The target was the Link domain of mouse neurocan core protein: GGEVFYVGPARRLTLAGARAQCQRQGAALASVGQLHLAWHEGLDQCDPGWLADGSVRYPIQTPRRRCGGPAPGVRTVYRFANRTGFPAPGARFDAYCFR

The starting antibody Fv, numbered sequentially along each chain, was: VH: EVQLVESGGGLVQPGGSLRLSCAASGFTFSSHRMNWVRQAPGKGLEWVSWIIGTGKYKYYADSVKGRFTISRDNAKNSLSLQMNSLRDEDTAVYYCARKNRSMNTYGLDVWGQGTTVTVSS VL: DIQMTQSPSSVSASVGDRVTITCRASQGYYWKLAWYQQKPGKAPKFLIYAADTLYSGVPSRFSGSGSGTDFTLTISSLQPEDFATYYCLQYKGFRYTFGGGTKVEIK

This is the structural model for those sequences.
């Protein structure tokens, strides 16, 4: 099977930039399902990143302050004006890639 | 008592290989991300690698990627670092460090006393 | 990668002085910074996490602050046991980066 990995800490990326960065590394933006599988396998990363559906999320095993609210899981960042976890495509974040 | 004990350091020639081990006790080893951190003589700390509790995900500093392999044996409470193609700049004290899982995953809260690797002809 | 520049590289101070050490990130991030104390021949000791939260058992004379690119460790009244080298650690993303260290010497 494939693996999820994290990119962009040196330079935050628009959604299009995130897709391109994953492609340069032989990968694609991770789907929510792919990040969920990584979370199920034990990944815990309190760092938000673009996913293929245009959402920004992070996988949380241990709920804690500033990391996803009261429950474990693949959590959405809700600090944007639209409050949906789907920032404007031009906003800049890191990304989760899958290959 | 929570304890980490490194072993396996020694003198090795450039291009050689060495396997470091870290024995863990006093905590649920399989629940913690584990790390290797090194410190060259007279220099600062450099993070080397981590591995999550299940062993399914690993990550490496660019300086060691492709040459070092981190692994863990949860049945034996043991962390390992296989070091191949060693270079002079790999000379350092190597520390095993536990990531704190309960405080926003922010710190390497327990460290061993280190094991010394010297790469020299 | 996020680069961490730590300053000063060393400082000489008297007991009772206020000492401030800084770490500067090459790009902004929030609160994912820790501070460590290391004495010669010993493993690093955890001091501060989440930029500003003291680890259990750490004396209250130590404090951390900062966000974005600039982070500080302050020792409000230096004690003889505080001579050591101090390191920051950034842990955003998968790759962790230590600062270069600050050696604090007691006059």
């Amino acid at each position: 099977g494939g693996e999820v990995f994290y990119v962009g800490p040196a330079r935050r990326l628009t959604l299009a930039g995130a897709r391109a960065q994953c492609q340069r590394q032989g990968a694609a933006l991770a789907s929510v399902g792919q990040l969920h599988l990584a979370w199920h396998e034990g990944l815990d990363q309190c760092d938000p990143g673009w996913l293929a559906d245009g959402s920004v999320r992070y996988p949380i095993q241990t709920p804690r302050r500033r990391c996803g609210g009261p429950a474990p899981g693949v959590r959405t960042v809700y600090r944007f004006a639209n409050r949906t976890g789907f920032p404007a495509p031009g906003a800049r974040f890191d990304a989760y890639c899958f290959r | 008592e929570v304890q980490l004990v490194e072993s396996g350091g020694g003198l090795v020639q450039p291009g050689g290989s060495l396997r470091l081990s870290c024995a863990a006790s006093g905590f649920t080893f399989s629940s913690h991300r584990m790390n290797w951190v090194r410190q060259a003589p007279g220099k600062g700390l450099e993070w080397v690698s981590w591995i999550i509790g299940t062993g399914k995900y690993k990550y490496y500093a660019d300086s060691v990627k492709g040459r070092f392999t981190i692994s863990r044996d949860n049945a034996k409470n043991s962390l390992s670092l296989q070091m191949n193609s060693l270079r002079d700049e790999d000379t350092a004290v190597y520390y095993c460090a536990r990531k704190n899982r309960s405080m926003n995953t922010y710190g390497l809260d327990v460290w061993g006393q280190g094991t010394t690797v010297t790469v020299s002809s | 990668d996020i680069q961490m520049t730590q300053s000063p590289s060393s400082v000489s101070a008297s007991v009772g002085d206020r000492v401030t050490i800084t770490c500067r990130a090459s790009q902004g991030y929030y609160w994912k910074l820790a501070w460590y104390q290391q004495k010669p021949g010993k493993a690093p000791k955890f001091l501060i996490y989440a930029a500003d939260t003291l680890y259990s058992g750490v004396p209250s004379r130590f404090s951390g602050s900062g966000s974005g690119t600039d982070f500080t460790l302050t020792i409000s009244s230096l004690q003889p046991e505080d001579f050591a080298t101090y390191y920051c650690l950034q842990y955003k993303g998968f790759r962790y980066t230590f600062g270069g260290g600050t050696k604090v010497e007691i006059k």

All structures and binding outcomes described here were computed, not measured.

## Variant 1

Given VH N104S and VL W31N, the variant was expected to bind far more weakly than the starting design, which remained the incumbent. VH Asn104 in CDR-H3 had grazed target Arg64, Arg65 and Cys67, while VL Trp31 in CDR-L1 lay against target Arg66. Losing that broad aromatic surface may have hurt, but the new complex could not be modelled reliably, and neither mutation was isolated.

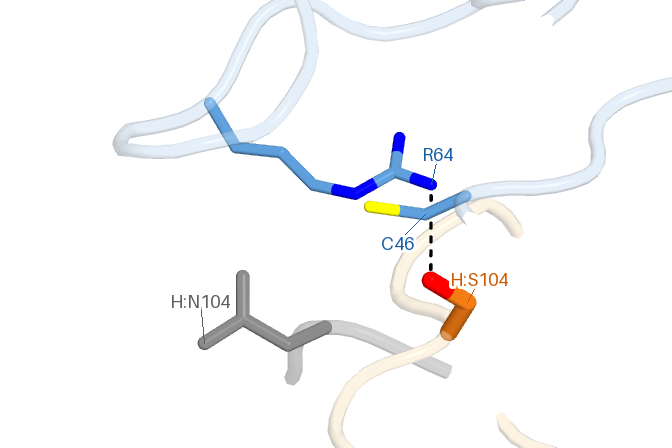
VH N104S near target Cys46 and Arg64, with the old binder overlaid on the new pose (old side chain gray, new orange, target residues blue). Each close-up shows one of several predicted models, with close polar atoms joined by dashes; the text follows the consensus of the predictions, so the two can differ.

## Variant 2

VH N104D seemed to enhance predicted affinity and was carried forward. The aspartate only brushed target Arg65, so direct contacts did not explain the gain. Its negative charge plausibly suited the positive target loop of Arg64, Arg65 and Arg66.

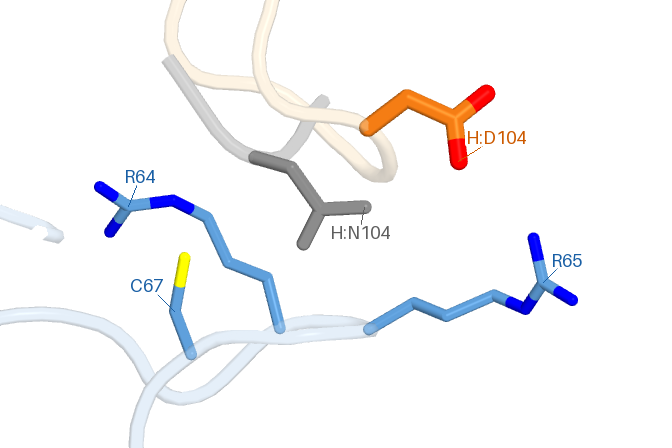
VH N104D with target Arg64, Arg65 and Cys67.

## Variant 3

VH K99R was predicted to be neutral for binding relative to the incumbent, and was not kept. This CDR-H3 lysine had made no stable contact, whereas arginine reached target Asp44 with a salt bridge and a backbone hydrogen bond. Losses elsewhere, including VH Ile52 against target Leu43, may have offset these additions.

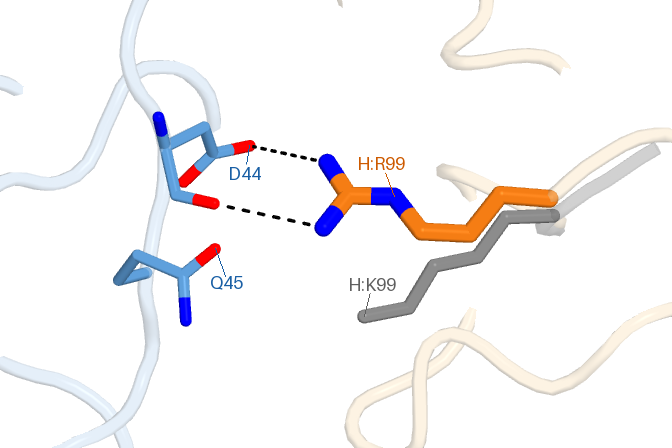
VH K99R with target Asp44 and Gln45.

## Variant 4

For VH T54Y, VH K56H and VL Y30I, the computed verdict was a large loss against the incumbent. In CDR-H2, VH Thr54 had hydrogen-bonded to the backbone of target Glu41, and the bulkier tyrosine found no lasting contact. VH His56 still rested against Glu41, while VL position 30 engaged nothing consistently before or after. The missing bond was a plausible, unproven cause.

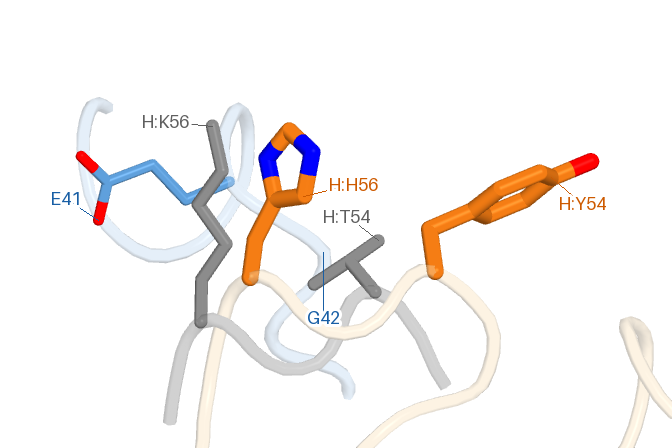
VH K56H and T54Y with target Glu41 and Gly42.

## Variant 5

The variant with VH R101W, VL W31D and VL K92Y underperformed the incumbent in predicted binding. VH Trp101 gained a hydrogen bond to target Thr62, and VL Tyr92 in CDR-L3 bonded to target Tyr6, Arg11 and Asp94. However, the salt bridge from VL Lys92 to target Asp94 disappeared, as did the packing of VL Trp31 against target Arg66. Those losses may have outweighed the new contacts.

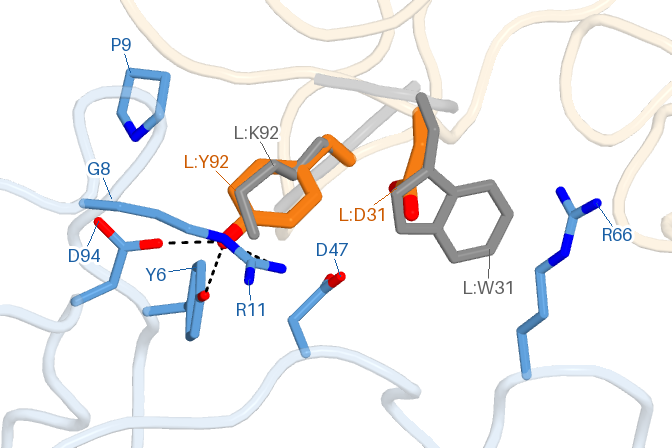
VL K92Y and W31D with target residues including Tyr6, Arg11, Arg66 and Asp94.

## Variant 6

With VH R101N, the modelled binder held the target about as firmly, and the incumbent stayed. Both side chains merely skimmed target Thr62 and Arg64, suggesting that this CDR-H3 position contributed little.

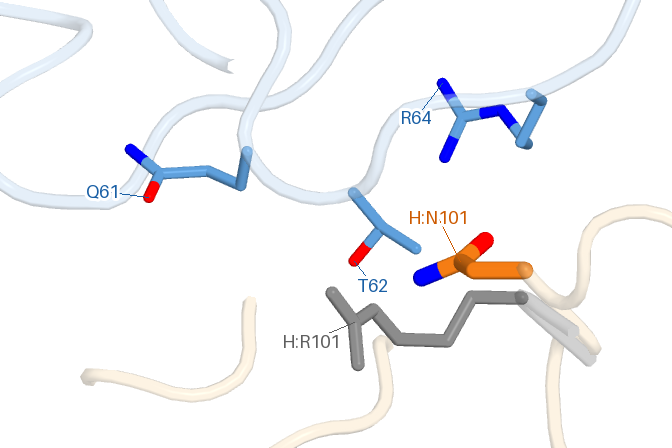
VH R101N with target Gln61, Thr62 and Arg64.

## Variant 7

Given VH K56Y, VH M103Y and VL W31Y, the variant was expected to fall short of the incumbent in binding. VH Tyr56 preserved the contact with target Glu41, and VH Tyr103 lost only a faint one with target Arg64. VL Tyr31 no longer lay against target Arg66. A smaller ring may have been a poor substitute for tryptophan, although VH Tyr57 also lost its bond to target Val4.

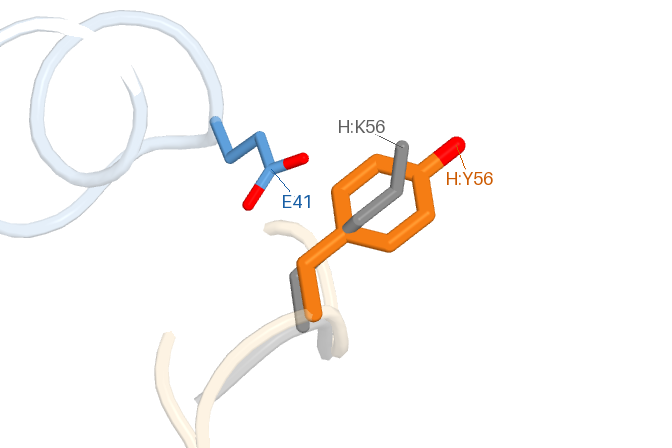
VH K56Y with target Glu41.

## Variant 8

Together, VH R33Y, K99R and M103D seemed to enhance predicted affinity, giving a new incumbent. In CDR-H1, VH Tyr33 kept the arginine's hydrogen bonds to target Gln45 and the Asp44 backbone, and added packing against both residues. VH Arg99 formed a salt bridge with Asp44, while VH Asp103 had no stable partner. Since VH K99R alone had been neutral, the gain probably required the new ring, the added negative charge or both.

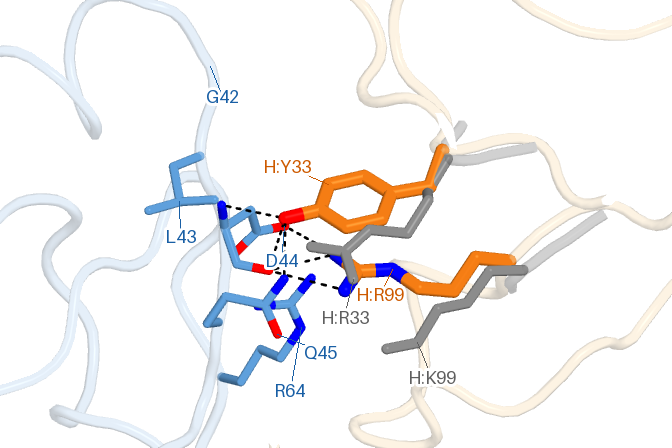
VH R33Y and K99R with target residues including Asp44, Gln45 and Arg64.

## Variant 9

VH T105D with VL D52S was predicted to be slightly beneficial for binding, and both mutations entered the incumbent. Unlike the threonine, VH Asp105 settled against target Arg66, while VL Ser52 in CDR-L2 gave up a marginal contact with that arginine. Negative charge may have been better placed in CDR-H3, though neither mutation was tested alone.

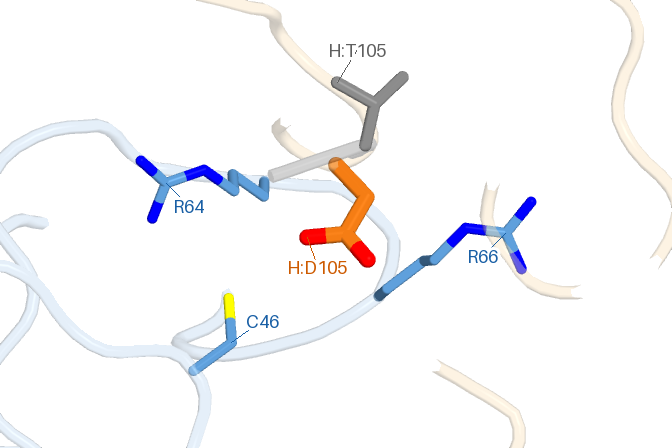
VH T105D with target Cys46, Arg64 and Arg66.

## Variant 10

For VL Y49M, the computed verdict was neutral, leaving the incumbent in place. This framework tyrosine had only grazed target Arg66, and methionine made no persistent contact. VH Asp104 also lost its salt bridge to Arg66, suggesting that this particular pairing was dispensable.

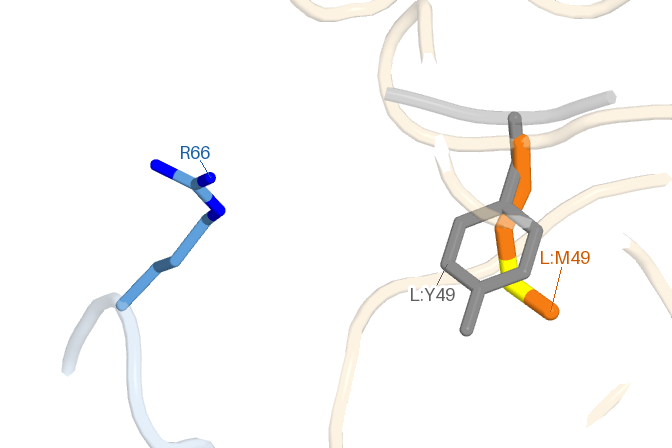
VL Y49M with target Arg66.

## Variant 11

The VH D103Y variant paralleled the incumbent in predicted binding and was set aside. In the incumbent, VH Asp103 had come to form a salt bridge with target Arg65. Tyrosine exchanged it for packing against target Pro63, Arg64 and Arg65, apparently an even trade. The backbone-to-backbone hydrogen bond with Arg65 survived.

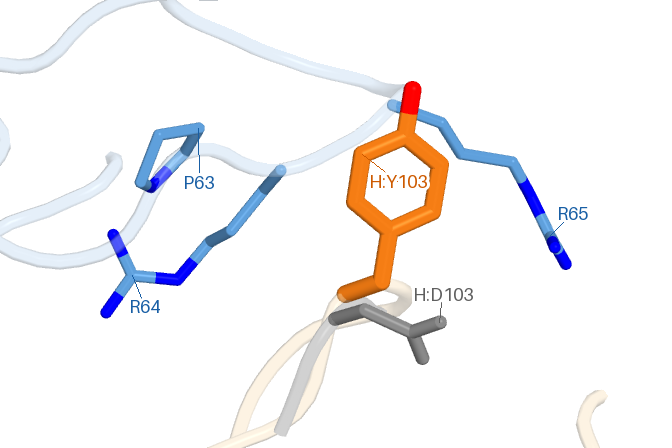
VH D103Y with target Pro63, Arg64 and Arg65.

## Variant 12

With VH Y57F, the binder was predicted to hold the target about as firmly, so the incumbent stood. Removing this CDR-H2 hydroxyl eliminated a hydrogen bond to the backbone of target Val4, but the ring lay against target Val4 and Leu43. Nonpolar contact appeared sufficient here.

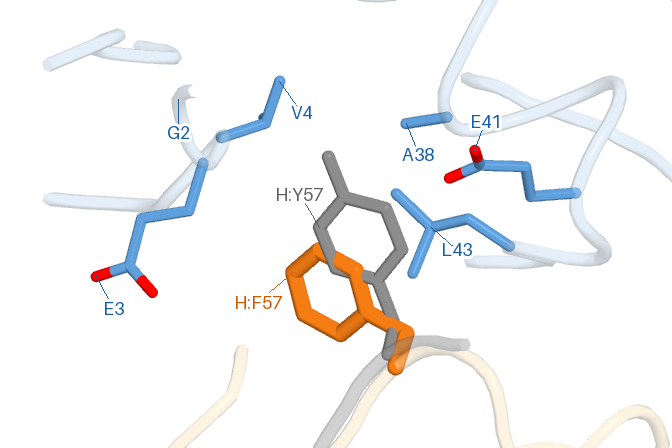
VH Y57F with target residues including Val4, Ala38 and Leu43.

## Variant 13

Given VH R101Y, the variant was expected to roughly equal the incumbent in binding, and was not adopted. The incumbent's arginine hydrogen-bonded to target Thr62, whereas tyrosine only brushed target Thr62 and Arg64. As with asparagine, the position appeared tolerant.

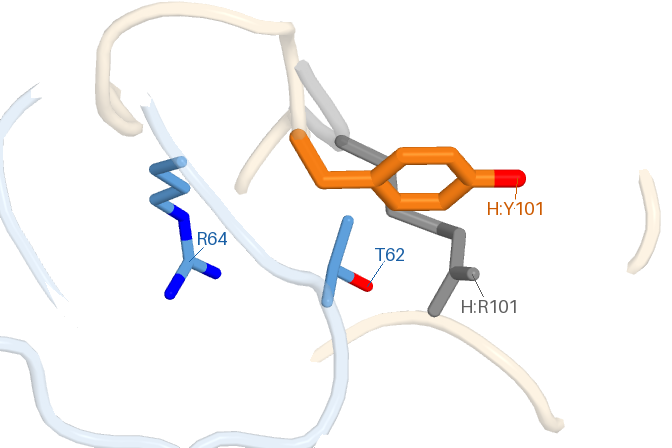
VH R101Y with target Thr62 and Arg64.

## Variant 14

VH Y33T, VH R99Y and VL G93I seemed to diminish predicted affinity relative to the incumbent. Both VH positions lost their hold on target Asp44. In CDR-L3, VL Gly93 had bonded through its backbone to target Gln45 and Asp47, whereas isoleucine pressed against target Tyr6 and Val7. Dismantling this polar network probably caused the decline, but no single mutation could be blamed.

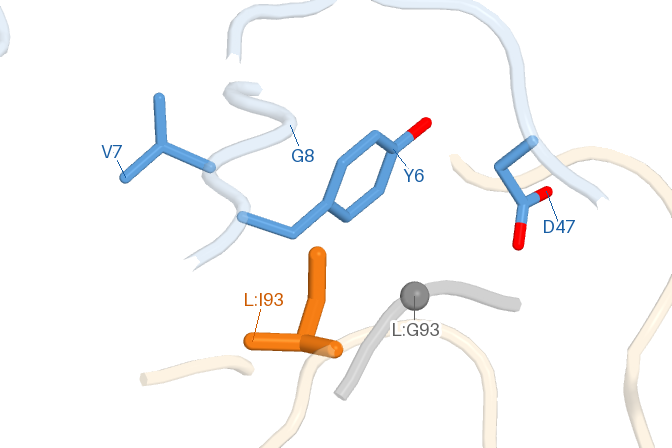
VL G93I with target Tyr6, Val7, Gly8 and Asp47.

## Variant 15

VH Y57M was predicted to be neutral for binding relative to the incumbent, and was not retained. Methionine lost the tyrosine's contacts with target Glu3 and Val4, kept target Ala38 and reached target Leu43. Even an aromatic ring seemed unnecessary, provided that hydrophobic contact remained.

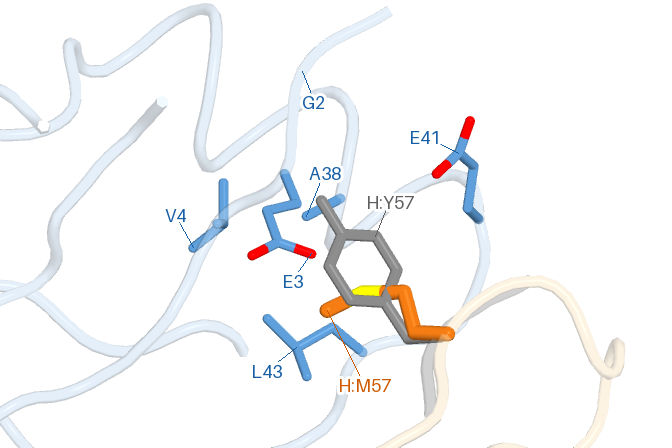
VH Y57M with target residues including Val4, Ala38 and Leu43.

## The final design

Variant 9 was the best overall, with predicted binding far better than that of the start. It carried VH R33Y, K99R, M103D, N104D and T105D, plus VL D52S.

Its sequence was: VH: EVQLVESGGGLVQPGGSLRLSCAASGFTFSSHYMNWVRQAPGKGLEWVSWIIGTGKYKYYADSVKGRFTISRDNAKNSLSLQMNSLRDEDTAVYYCARRNRSDDDYGLDVWGQGTTVTVSS VL: DIQMTQSPSSVSASVGDRVTITCRASQGYYWKLAWYQQKPGKAPKFLIYAASTLYSGVPSRFSGSGSGTDFTLTISSLQPEDFATYYCLQYKGFRYTFGGGTKVEIK

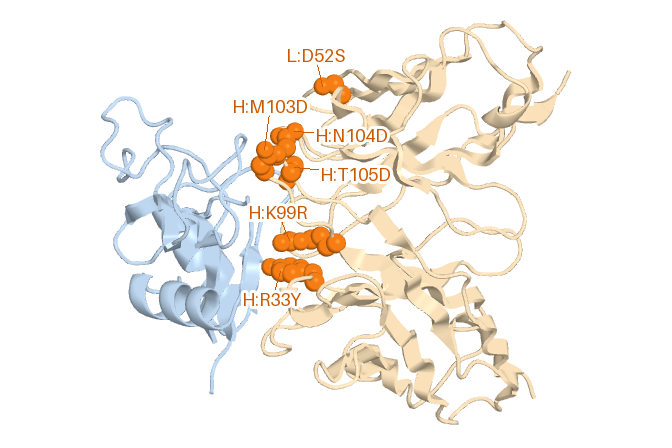
The final complex, with the target pale blue, the binder pale orange and side chains differing from the start as orange spheres.

## What the predictions favored

The predictions favored a polar network along the target loop from Asp44 to Asp47, supplied by tyrosine at VH 33, arginine at VH 99, lysine at VL 32 and the backbone of VL Gly93. Facing target Arg64 to Arg66, they favored an acidic CDR-H3, with aspartate at VH 104 the only gain isolated to one mutation.

Hydrophobic contact came from VH Ile52 and VL Phe94 around target Leu43, though neither was varied, and from VH 57, where tyrosine, phenylalanine and methionine served similarly. VH 101 and 103 also tolerated substitution.

The predictions disfavored combinations that replaced VL Trp31 beside target Arg66, VH Thr54 beside target Glu41 or VL Lys92 beside target Asp94, or that stripped the network around target Asp44. Each of these cautions rested on variants with several mutations.